# Designing a minibinder for a GyrI-like protein

The target is a GyrI-like small molecule binding domain-containing protein from the Terrabacteria group. Its site combines a hydrophobic patch, formed by strand and helix residues, with a border of loops and polar side chains. A 65-residue minibinder lays its first helix across the patch, while its other helices and a loop meet the edges.

Target sequence: MKQIPKQPAQLFAGHAYTVENSDQLGTFQPAWQDFEAQLGFKTLDDLAEIPNRSAMVVFSPYDTFLYWIGSLLPADAAVPKPYEAFRLPEATAGQVRQPATSVLLKQLPLATSFNKGLQIIEKAGYPLPERLGQTDHPYYLESYLIQDGAVHQVAYRLYIDPHQLKGVDEYE

Starting binder sequence: SEIPYANVIFIVYELRRLQRKARRAGDTNPDHQFDFDELEGVDPKNEPAWQALAQRMIDAIEKLR

In silico complex, binder last:
Amino acid sequence: MKQIPKQPAQLFAGHAYTVENSDQLGTFQPAWQDFEAQLGFKTLDDLAEIPNRSAMVVFSPYDTFLYWIGSLLPADAAVPKPYEAFRLPEATAGQVRQPATSVLLKQLPLATSFNKGLQIIEKAGYPLPERLGQTDHPYYLESYLIQDGAVHQVAYRLYIDPHQLKGVDEYE
Amino acid sequence: SEIPYANVIFIVYELRRLQRKARRAGDTNPDHQFDFDELEGVDPKNEPAWQALAQRMIDAIEKLR
């Protein structure tokens, strides 16, 4: 089994959306448009170690999810209103970085981007949990990193606890 | 009956999980395989095509259970 590295504790600062903020094409373009119009990334870029445009899917045990838009920040960042903050733990996660030139996930159906992210993570040798939403850290992230004013990289991240691959209800 | 397109992520995950489990168990039956490249081939503006794709994935899940 591939060893799964720990990610440091971080904050995800932004805003949470639901499936009601997606369109009939399965994209979250309406949520991204709302976020950029109401909140934007200017303040988040000032707080981030590396400016980023990120989405985080938080799965529930009941086949629902929240879709967060925002930025990853250092764990000790002071996040101002009206941004919301979600604390990401110091925990094991499969993460794969690839070159990128745009925040592509804004234009894709979520199912398409998620399938691509899962394929990349699995091909890197990370074990995927059997059930979304039945682990302590049911989080999937796509983070687009900004350098010199342009996107240059995407990071796909799935939190994976090797002791919870069958979910939290099981003894294995 | 109609599946919100954003919720197709759960169908994708379940089908990938079951195919991975079958592959590890030595299942080589081609009827138990689904080509995930179909997700990139469907026109996102075509709701009937997306609903049909979601149903084919559900049917593939049922074959694997």
């Amino acid at each position: 089994m591939k060893q799964i590295p720990k990610q440091p504790a971080q904050l995800f600062a932004g805003h949470a959306y639901t499936v009601e903020n997606s369109d009939q094409l399965g994209t979250f373009q309406p949520a991204w448009q709302d976020f950029e119009a109401q909140l934007g990334f200017k303040t988040l870029d000032d707080l981030a170690e590396i400016p980023n445009r990120s989405a985080m899917v938080v799965f529930s045990p009941y086949d629902t999810f929240l879709y967060w838009i925002g930025s990853l920040l250092p764990a000790d960042a002071a996040v101002p209103k009206p941004y919301e903050a979600f604390r990401l733990p110091e925990a094991t996660a499969g993460q794969v970085r690839q070159p990128a030139t745009s925040v592509l996930l804004k234009q894709l159906p979520l199912a398409t981007s998620f399938n691509k992210g899962l394929q990349i993570i699995e091909k890197a040798g990370y074990p995927l949990p059997e059930r979304l939403g039945q682990t302590d850290h049911p989080y999937y992230l796509e983070s687009y990193l900004i350098q010199d004013g342009a996107v240059h990289q995407v990071a796909y991240r799935l939190y994976i606890d090797p002791h919870q691959l069958k979910g939290v209800d099981e003894y294995e | 009956s109609e599946i919100p397109y954003a919720n197709v992520i759960f169908i994708v995950y379940e089908l990938r999980r079951l195919q991975r489990k079958a592959r590890r168990a030595g299942d080589t039956n081609p009827d138990h395989q689904f080509d995930f490249d179909e997700l990139e081939g469907v026109d996102p503006k075509n709701e009937p095509a997306w609903q049909a794709l979601a149903q084919r994935m559900i049917d593939a899940i049922e074959k694997l259970r």

All structures and binding outcomes described here are computed predictions, not measurements. Each design makes one change to the best design so far.

## I9Y

Binder I9, in the first helix, sits against target F59, F65, L110, A111 and F114. With tyrosine here, the design ranks far worse. The model cannot place the binder with confidence, so there are no new contacts to interpret. A large ring with a polar hydroxyl probably fits this hydrophobic space poorly. I9 stays.

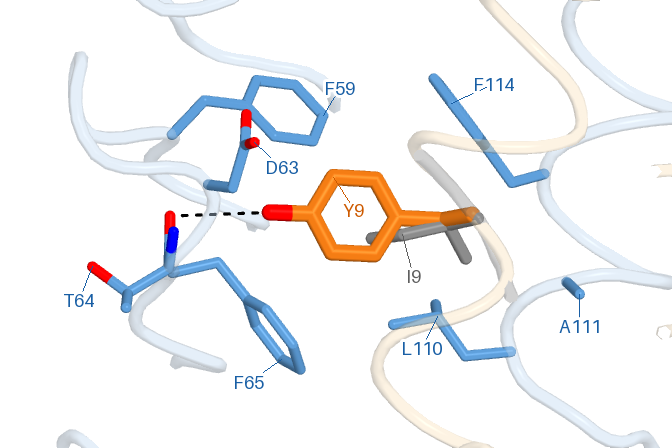
I9Y, with the old side chain in gray, the new one in orange, and target residues including F59, F65, L110 and F114 in blue. These views use one predicted model apiece and draw its polar contacts as dashes; some don't hold up in repeat predictions, and the text doesn't count them.

## L39N

In the second helix, binder L39 rests on target N115. Changing it to asparagine is expected to hurt, and leucine is kept. The new side chain finds no steady partner, and binder Y5 loses target G26, although binder A6 gains target V19. A small polar amide may be less suited than leucine to covering this surface.

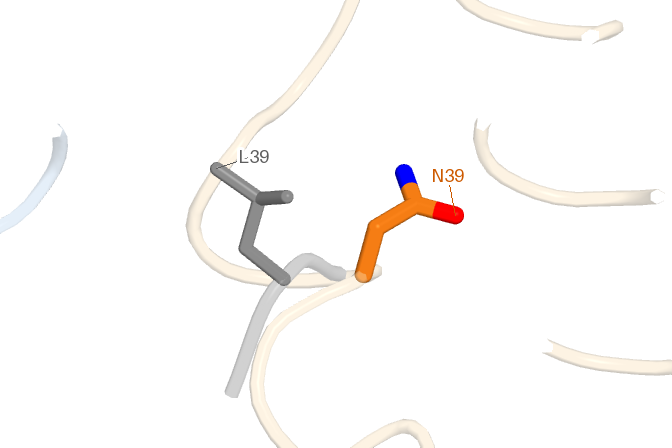
L39N, with the old binder laid onto the new pose and no target residue near enough to draw.

## F10L

Binder F10, in the first helix, touches target F59, D63, T64 and F65. The leucine design ranks about the same, so F10 remains. Leucine holds on to F59 and D63 only, while binder R24 gains a salt bridge to target E130. The full aromatic ring appears dispensable when another hydrophobic group takes its place.

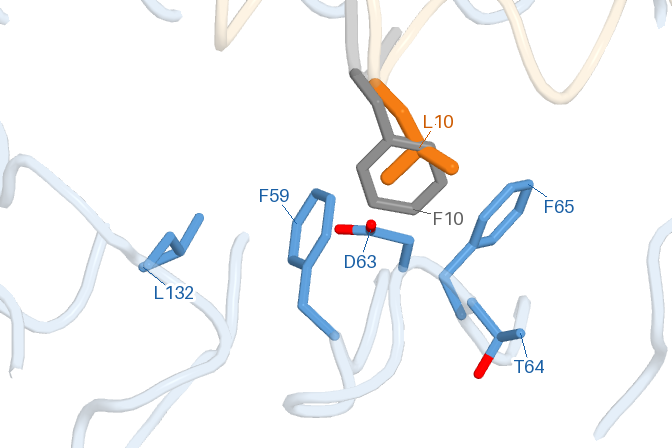
F10L beside target F59, D63, T64, F65 and L132.

## Y5L

Near the start of the first helix, binder Y5 lies against the target loop residues L25 and G26. On changing it to leucine, the modelled interface improves greatly, and this becomes the best design so far. Leucine touches just L25, so added contacts cannot explain the gain. Perhaps the bulky tyrosine ring is awkward to accommodate beside the loop.

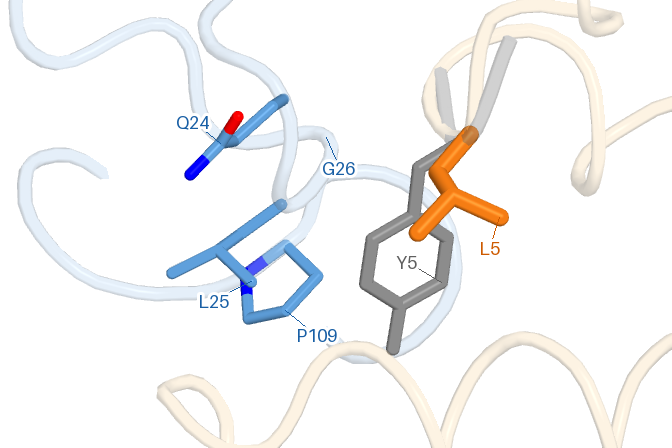
Y5L with target Q24, L25, G26 and P109.

## E14D

Binder E14, in the first helix, forms a salt bridge with target R131. Aspartate is predicted to impair binding severely, and E14 is retained. D14 carries the same charge but has no steady contact with the target. Being one methylene group shorter, it probably cannot reach the arginine: a salt bridge depends on distance as well as charge.

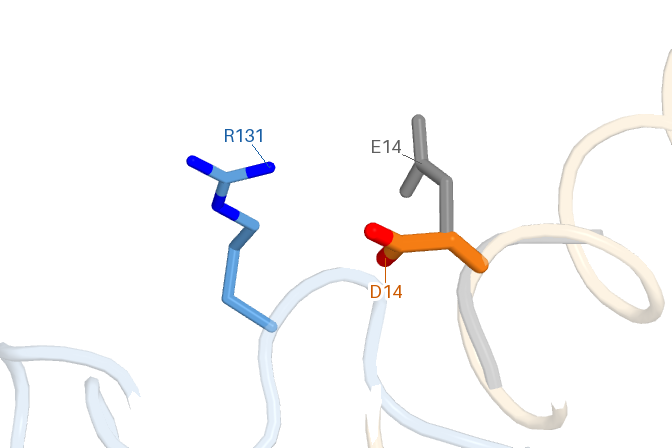
E14D and target R131.

## K45L

The binder loop residue K45 only grazes target L25. Leucine leaves the ranking essentially unchanged and is not adopted. It does settle against L25, but a hydrophobic contact at this edge of the site seems to add little.

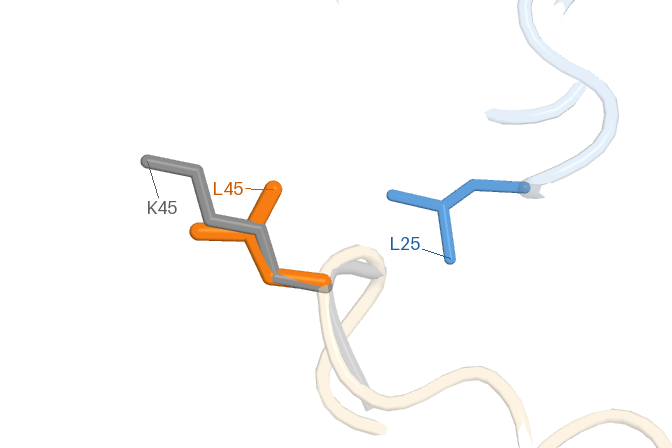
K45L next to target L25.

## E47D

In the third helix, binder E47 leans on target Q24 and L25. With aspartate, the design is less likely to bind, by the model, so E47 stays. The shorter side chain loses steady contact with the target. Glutamate's extra length probably lets it lie against this loop, even without a salt bridge.

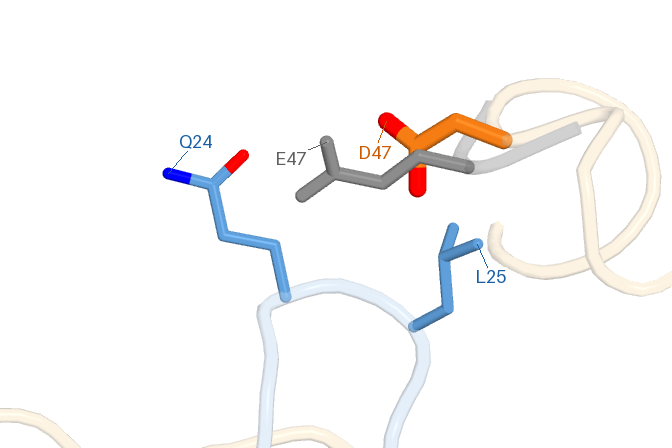
E47D near target Q24 and L25.

## I9A

In the best design so far, binder I9 contacts target F65, L110, A111 and F114. Trimming it to alanine makes the design rank far worse, and the change is dropped. No reliable binding arrangement emerges. A lone methyl group likely leaves too much of the hydrophobic patch unfilled.

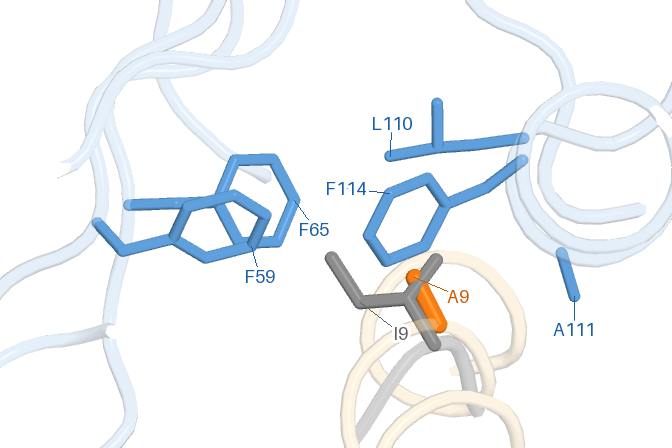
I9A among target F59, F65, L110, A111 and F114.

## Y13R

Binder Y13, in the first helix, nestles against target F114, L118, P129 and L132 and hydrogen-bonds to the P129 backbone. With arginine, the modelled interface deteriorates sharply, so tyrosine is kept.

R13 forms a salt bridge with target D63, touches L132 and hydrogen-bonds to its backbone. Binder R20 and R23 gain polar contacts too, and binder I9 trades target A111 for F59. These additions apparently cannot make up for removing an aromatic ring from a hydrophobic surface, where a charged group is costly to shield from water.

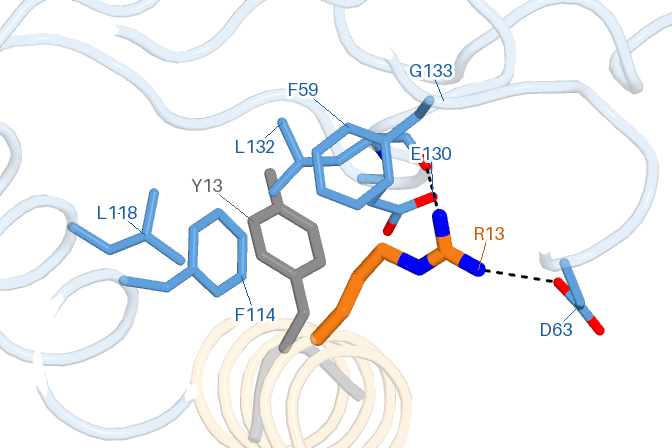
Y13R with target residues including D63, F114, L118 and L132.

## L5Q

Binder L5 touches target L25. Glutamine is expected to make little difference, and leucine remains. Q5 reaches both Q24 and L25 on the target, while binder I9 picks up target F59. Since a polar side chain does about as well here, the earlier gain probably owes more to removing tyrosine than to leucine's hydrophobicity.

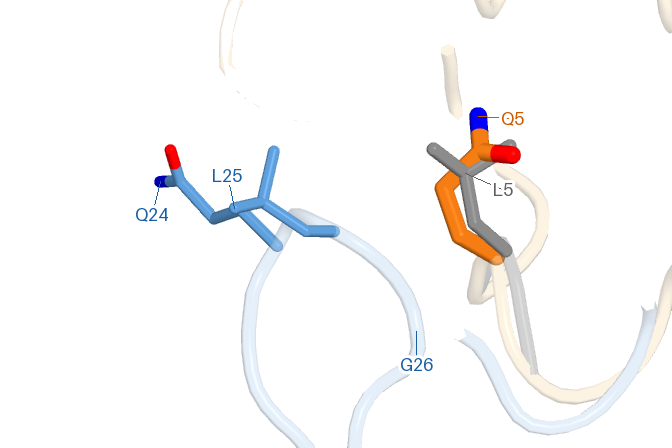
L5Q beside target Q24, L25 and G26.

## I9P

Binder I9, lying against target F65, L110, A111 and F114, now becomes proline. The design ranks about the same, and I9 stays. Proline keeps L110, A111 and F114 but loses F65, and binder A6 shifts from target F28 to V19.

Proline often disrupts helices, yet the model tolerates it here. Its compact nonpolar ring may fill enough of a space for which alanine is too small and tyrosine too large.

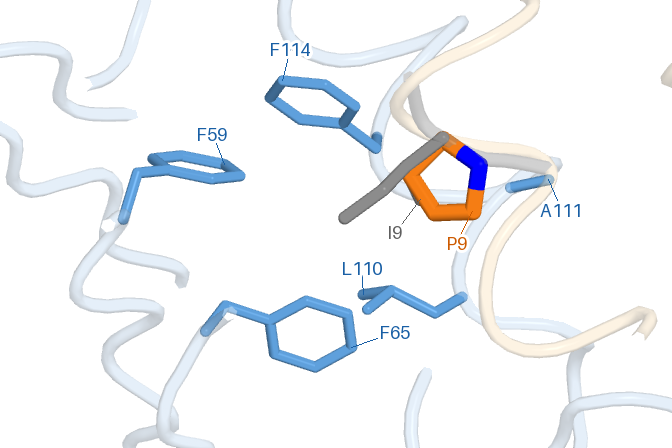
I9P among target F59, F65, L110, A111 and F114.

## K21R

Toward the end of the first helix, binder K21 makes only glancing contact with target E170. Arginine is predicted to improve binding, and it is carried forward alongside L5. R21 just brushes target E130. Its broad charged group might suit these acidic neighbours, but such faint contacts do not explain the gain.

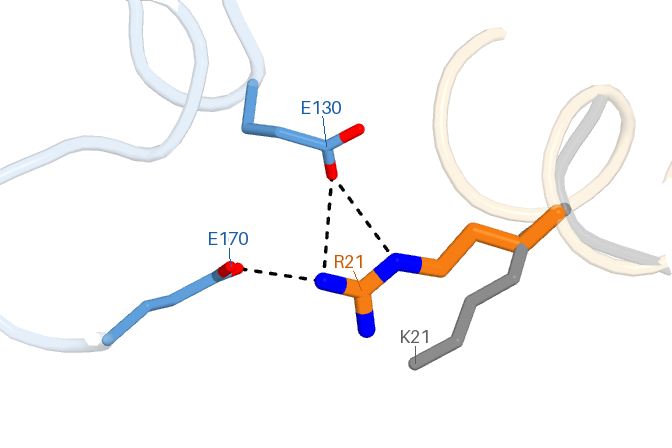
K21R with target E130 and E170.

## F36V

Binder F36, in the second helix, lies against target N115 and hydrogen-bonds to it through the binder backbone. Valine is expected to hurt, so F36 is retained. V36 hardly reaches N115, and binder L39 loses a backbone hydrogen bond to target T112. New contacts elsewhere, including a hydrogen bond from binder D37 to N115, do not appear to compensate. The larger ring may help seat this helix.

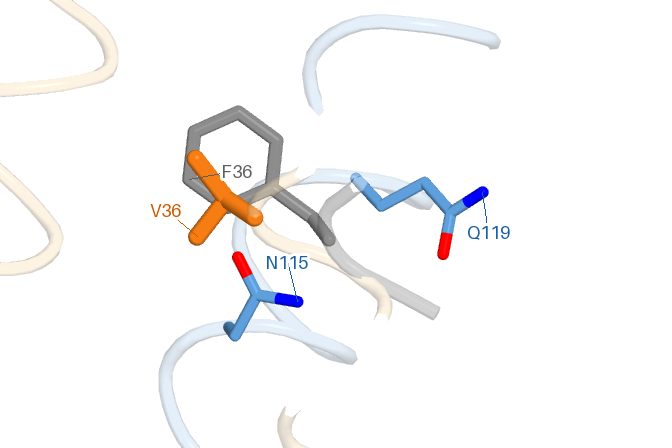
F36V near target N115 and Q119.

## Y13S

Binder Y13 covers target F114, L118, P129 and L132, with its hydrogen bond to the P129 backbone. With serine, the design is far less likely to bind, by the model, and Y13 stays. Serine only skims F114 and L132. Binder I9 and W50 both lose target A111, though I9 gains F59. Taken with the arginine result, this suggests that neither a hydroxyl nor length alone replaces tyrosine's combination of ring and hydrogen bond.

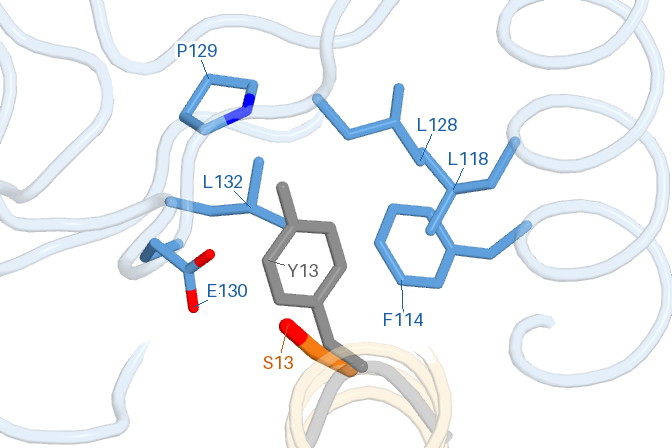
Y13S with target residues including F114, L118, P129 and L132.

## W50Q

In the third helix, binder W50 rests on target P109 and A111. The glutamine design ranks better and becomes the best design so far. Q50 itself scarcely meets P109. Elsewhere, binder I9 gains target F59 and binder P44 gains target L108, while the contact from binder K45 to target L25 and the backbone hydrogen bond from binder L39 to target T112 disappear. Removing the bulky ring may let the binder settle more favorably on the site.

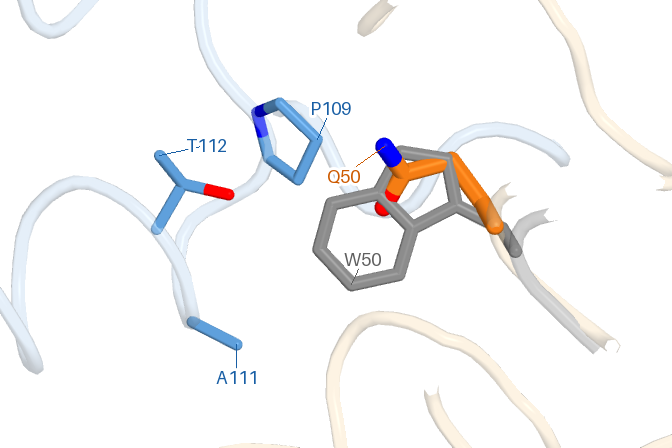
W50Q beside target P109, A111 and T112.

## R21M

In the best design so far, binder R21 now forms a salt bridge with target E130. Methionine leaves predicted binding about the same, and arginine is kept. M21 has no steady target contact, so the bridge seems to contribute little. Positive charge is therefore an unlikely explanation for arginine's advantage over lysine.

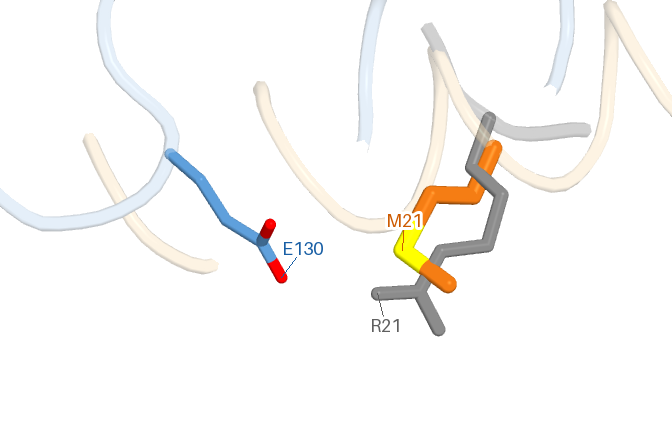
R21M and target E130.

## L39I

Binder L39 still rests on target N115. With isoleucine, the modelled interface is neither clearly better nor worse, so leucine stays. I39 touches target T112 as well as N115, while binder I9 loses its packing against target A111, as does binder F36 against N115. Given the asparagine result, hydrophobic character seems to matter more here than exact branching.

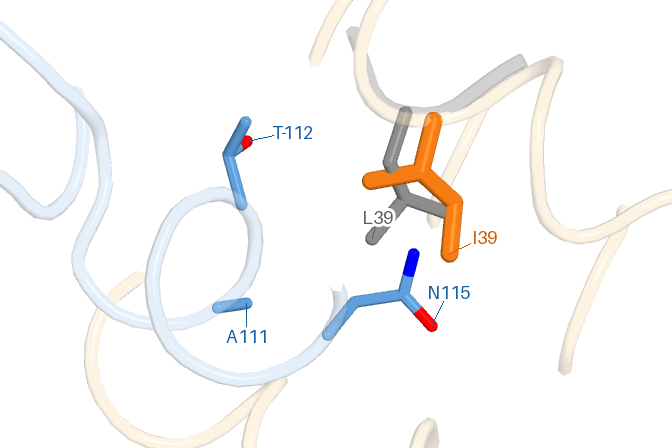
L39I with target A111, T112 and N115.

## The resulting design

The best design overall carries Y5L, K21R and W50Q. It ranks far better than the starting binder, and its interface is predicted with confidence.

Final binder sequence: SEIPLANVIFIVYELRRLQRRARRAGDTNPDHQFDFDELEGVDPKNEPAQQALAQRMIDAIEKLR

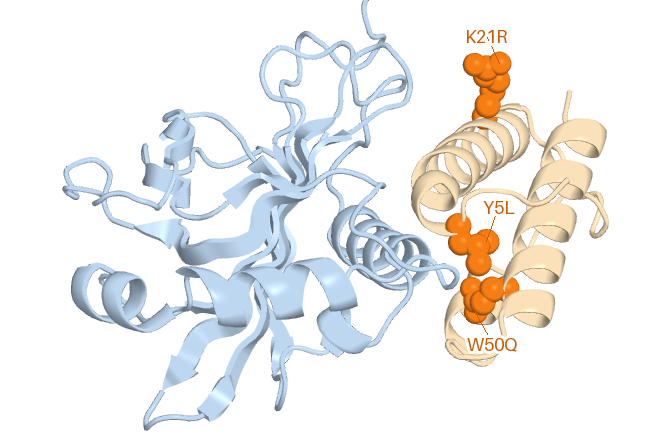
The whole final complex, with the target in pale blue, the binder in pale orange and the side chains that differ from the start as orange spheres.

## What this target wants from a binder

The predictions favor an interface carried by the binder's first helix, especially positions 9, 13 and 14. Position 9 wants a medium-sized nonpolar side chain against target L110, A111 and F114: isoleucine or proline serves, while alanine and tyrosine fare far worse. Position 13 favors tyrosine over arginine or serine, probably for its hydrophobic coverage and its bond to the target P129 backbone. Position 14 favors glutamate, long enough to reach target R131. Nearby, binder position 10 accepts phenylalanine or leucine.

Around target N115, the model prefers phenylalanine to valine at binder position 36, and leucine or isoleucine to asparagine at 39. Beside target Q24 and L25, it favors glutamate at binder position 47. Shortening either E14 or E47 to aspartate is best avoided.

At two other edge positions, the predictions disfavor large aromatic rings: binder position 5 does better with leucine or glutamine, and position 50 with glutamine. Position 21 favors arginine over lysine, with methionine doing about as well as arginine, and position 45 accepts lysine or leucine. Throughout, side chains that fit their space appear to count for more than extra contacts at the rim.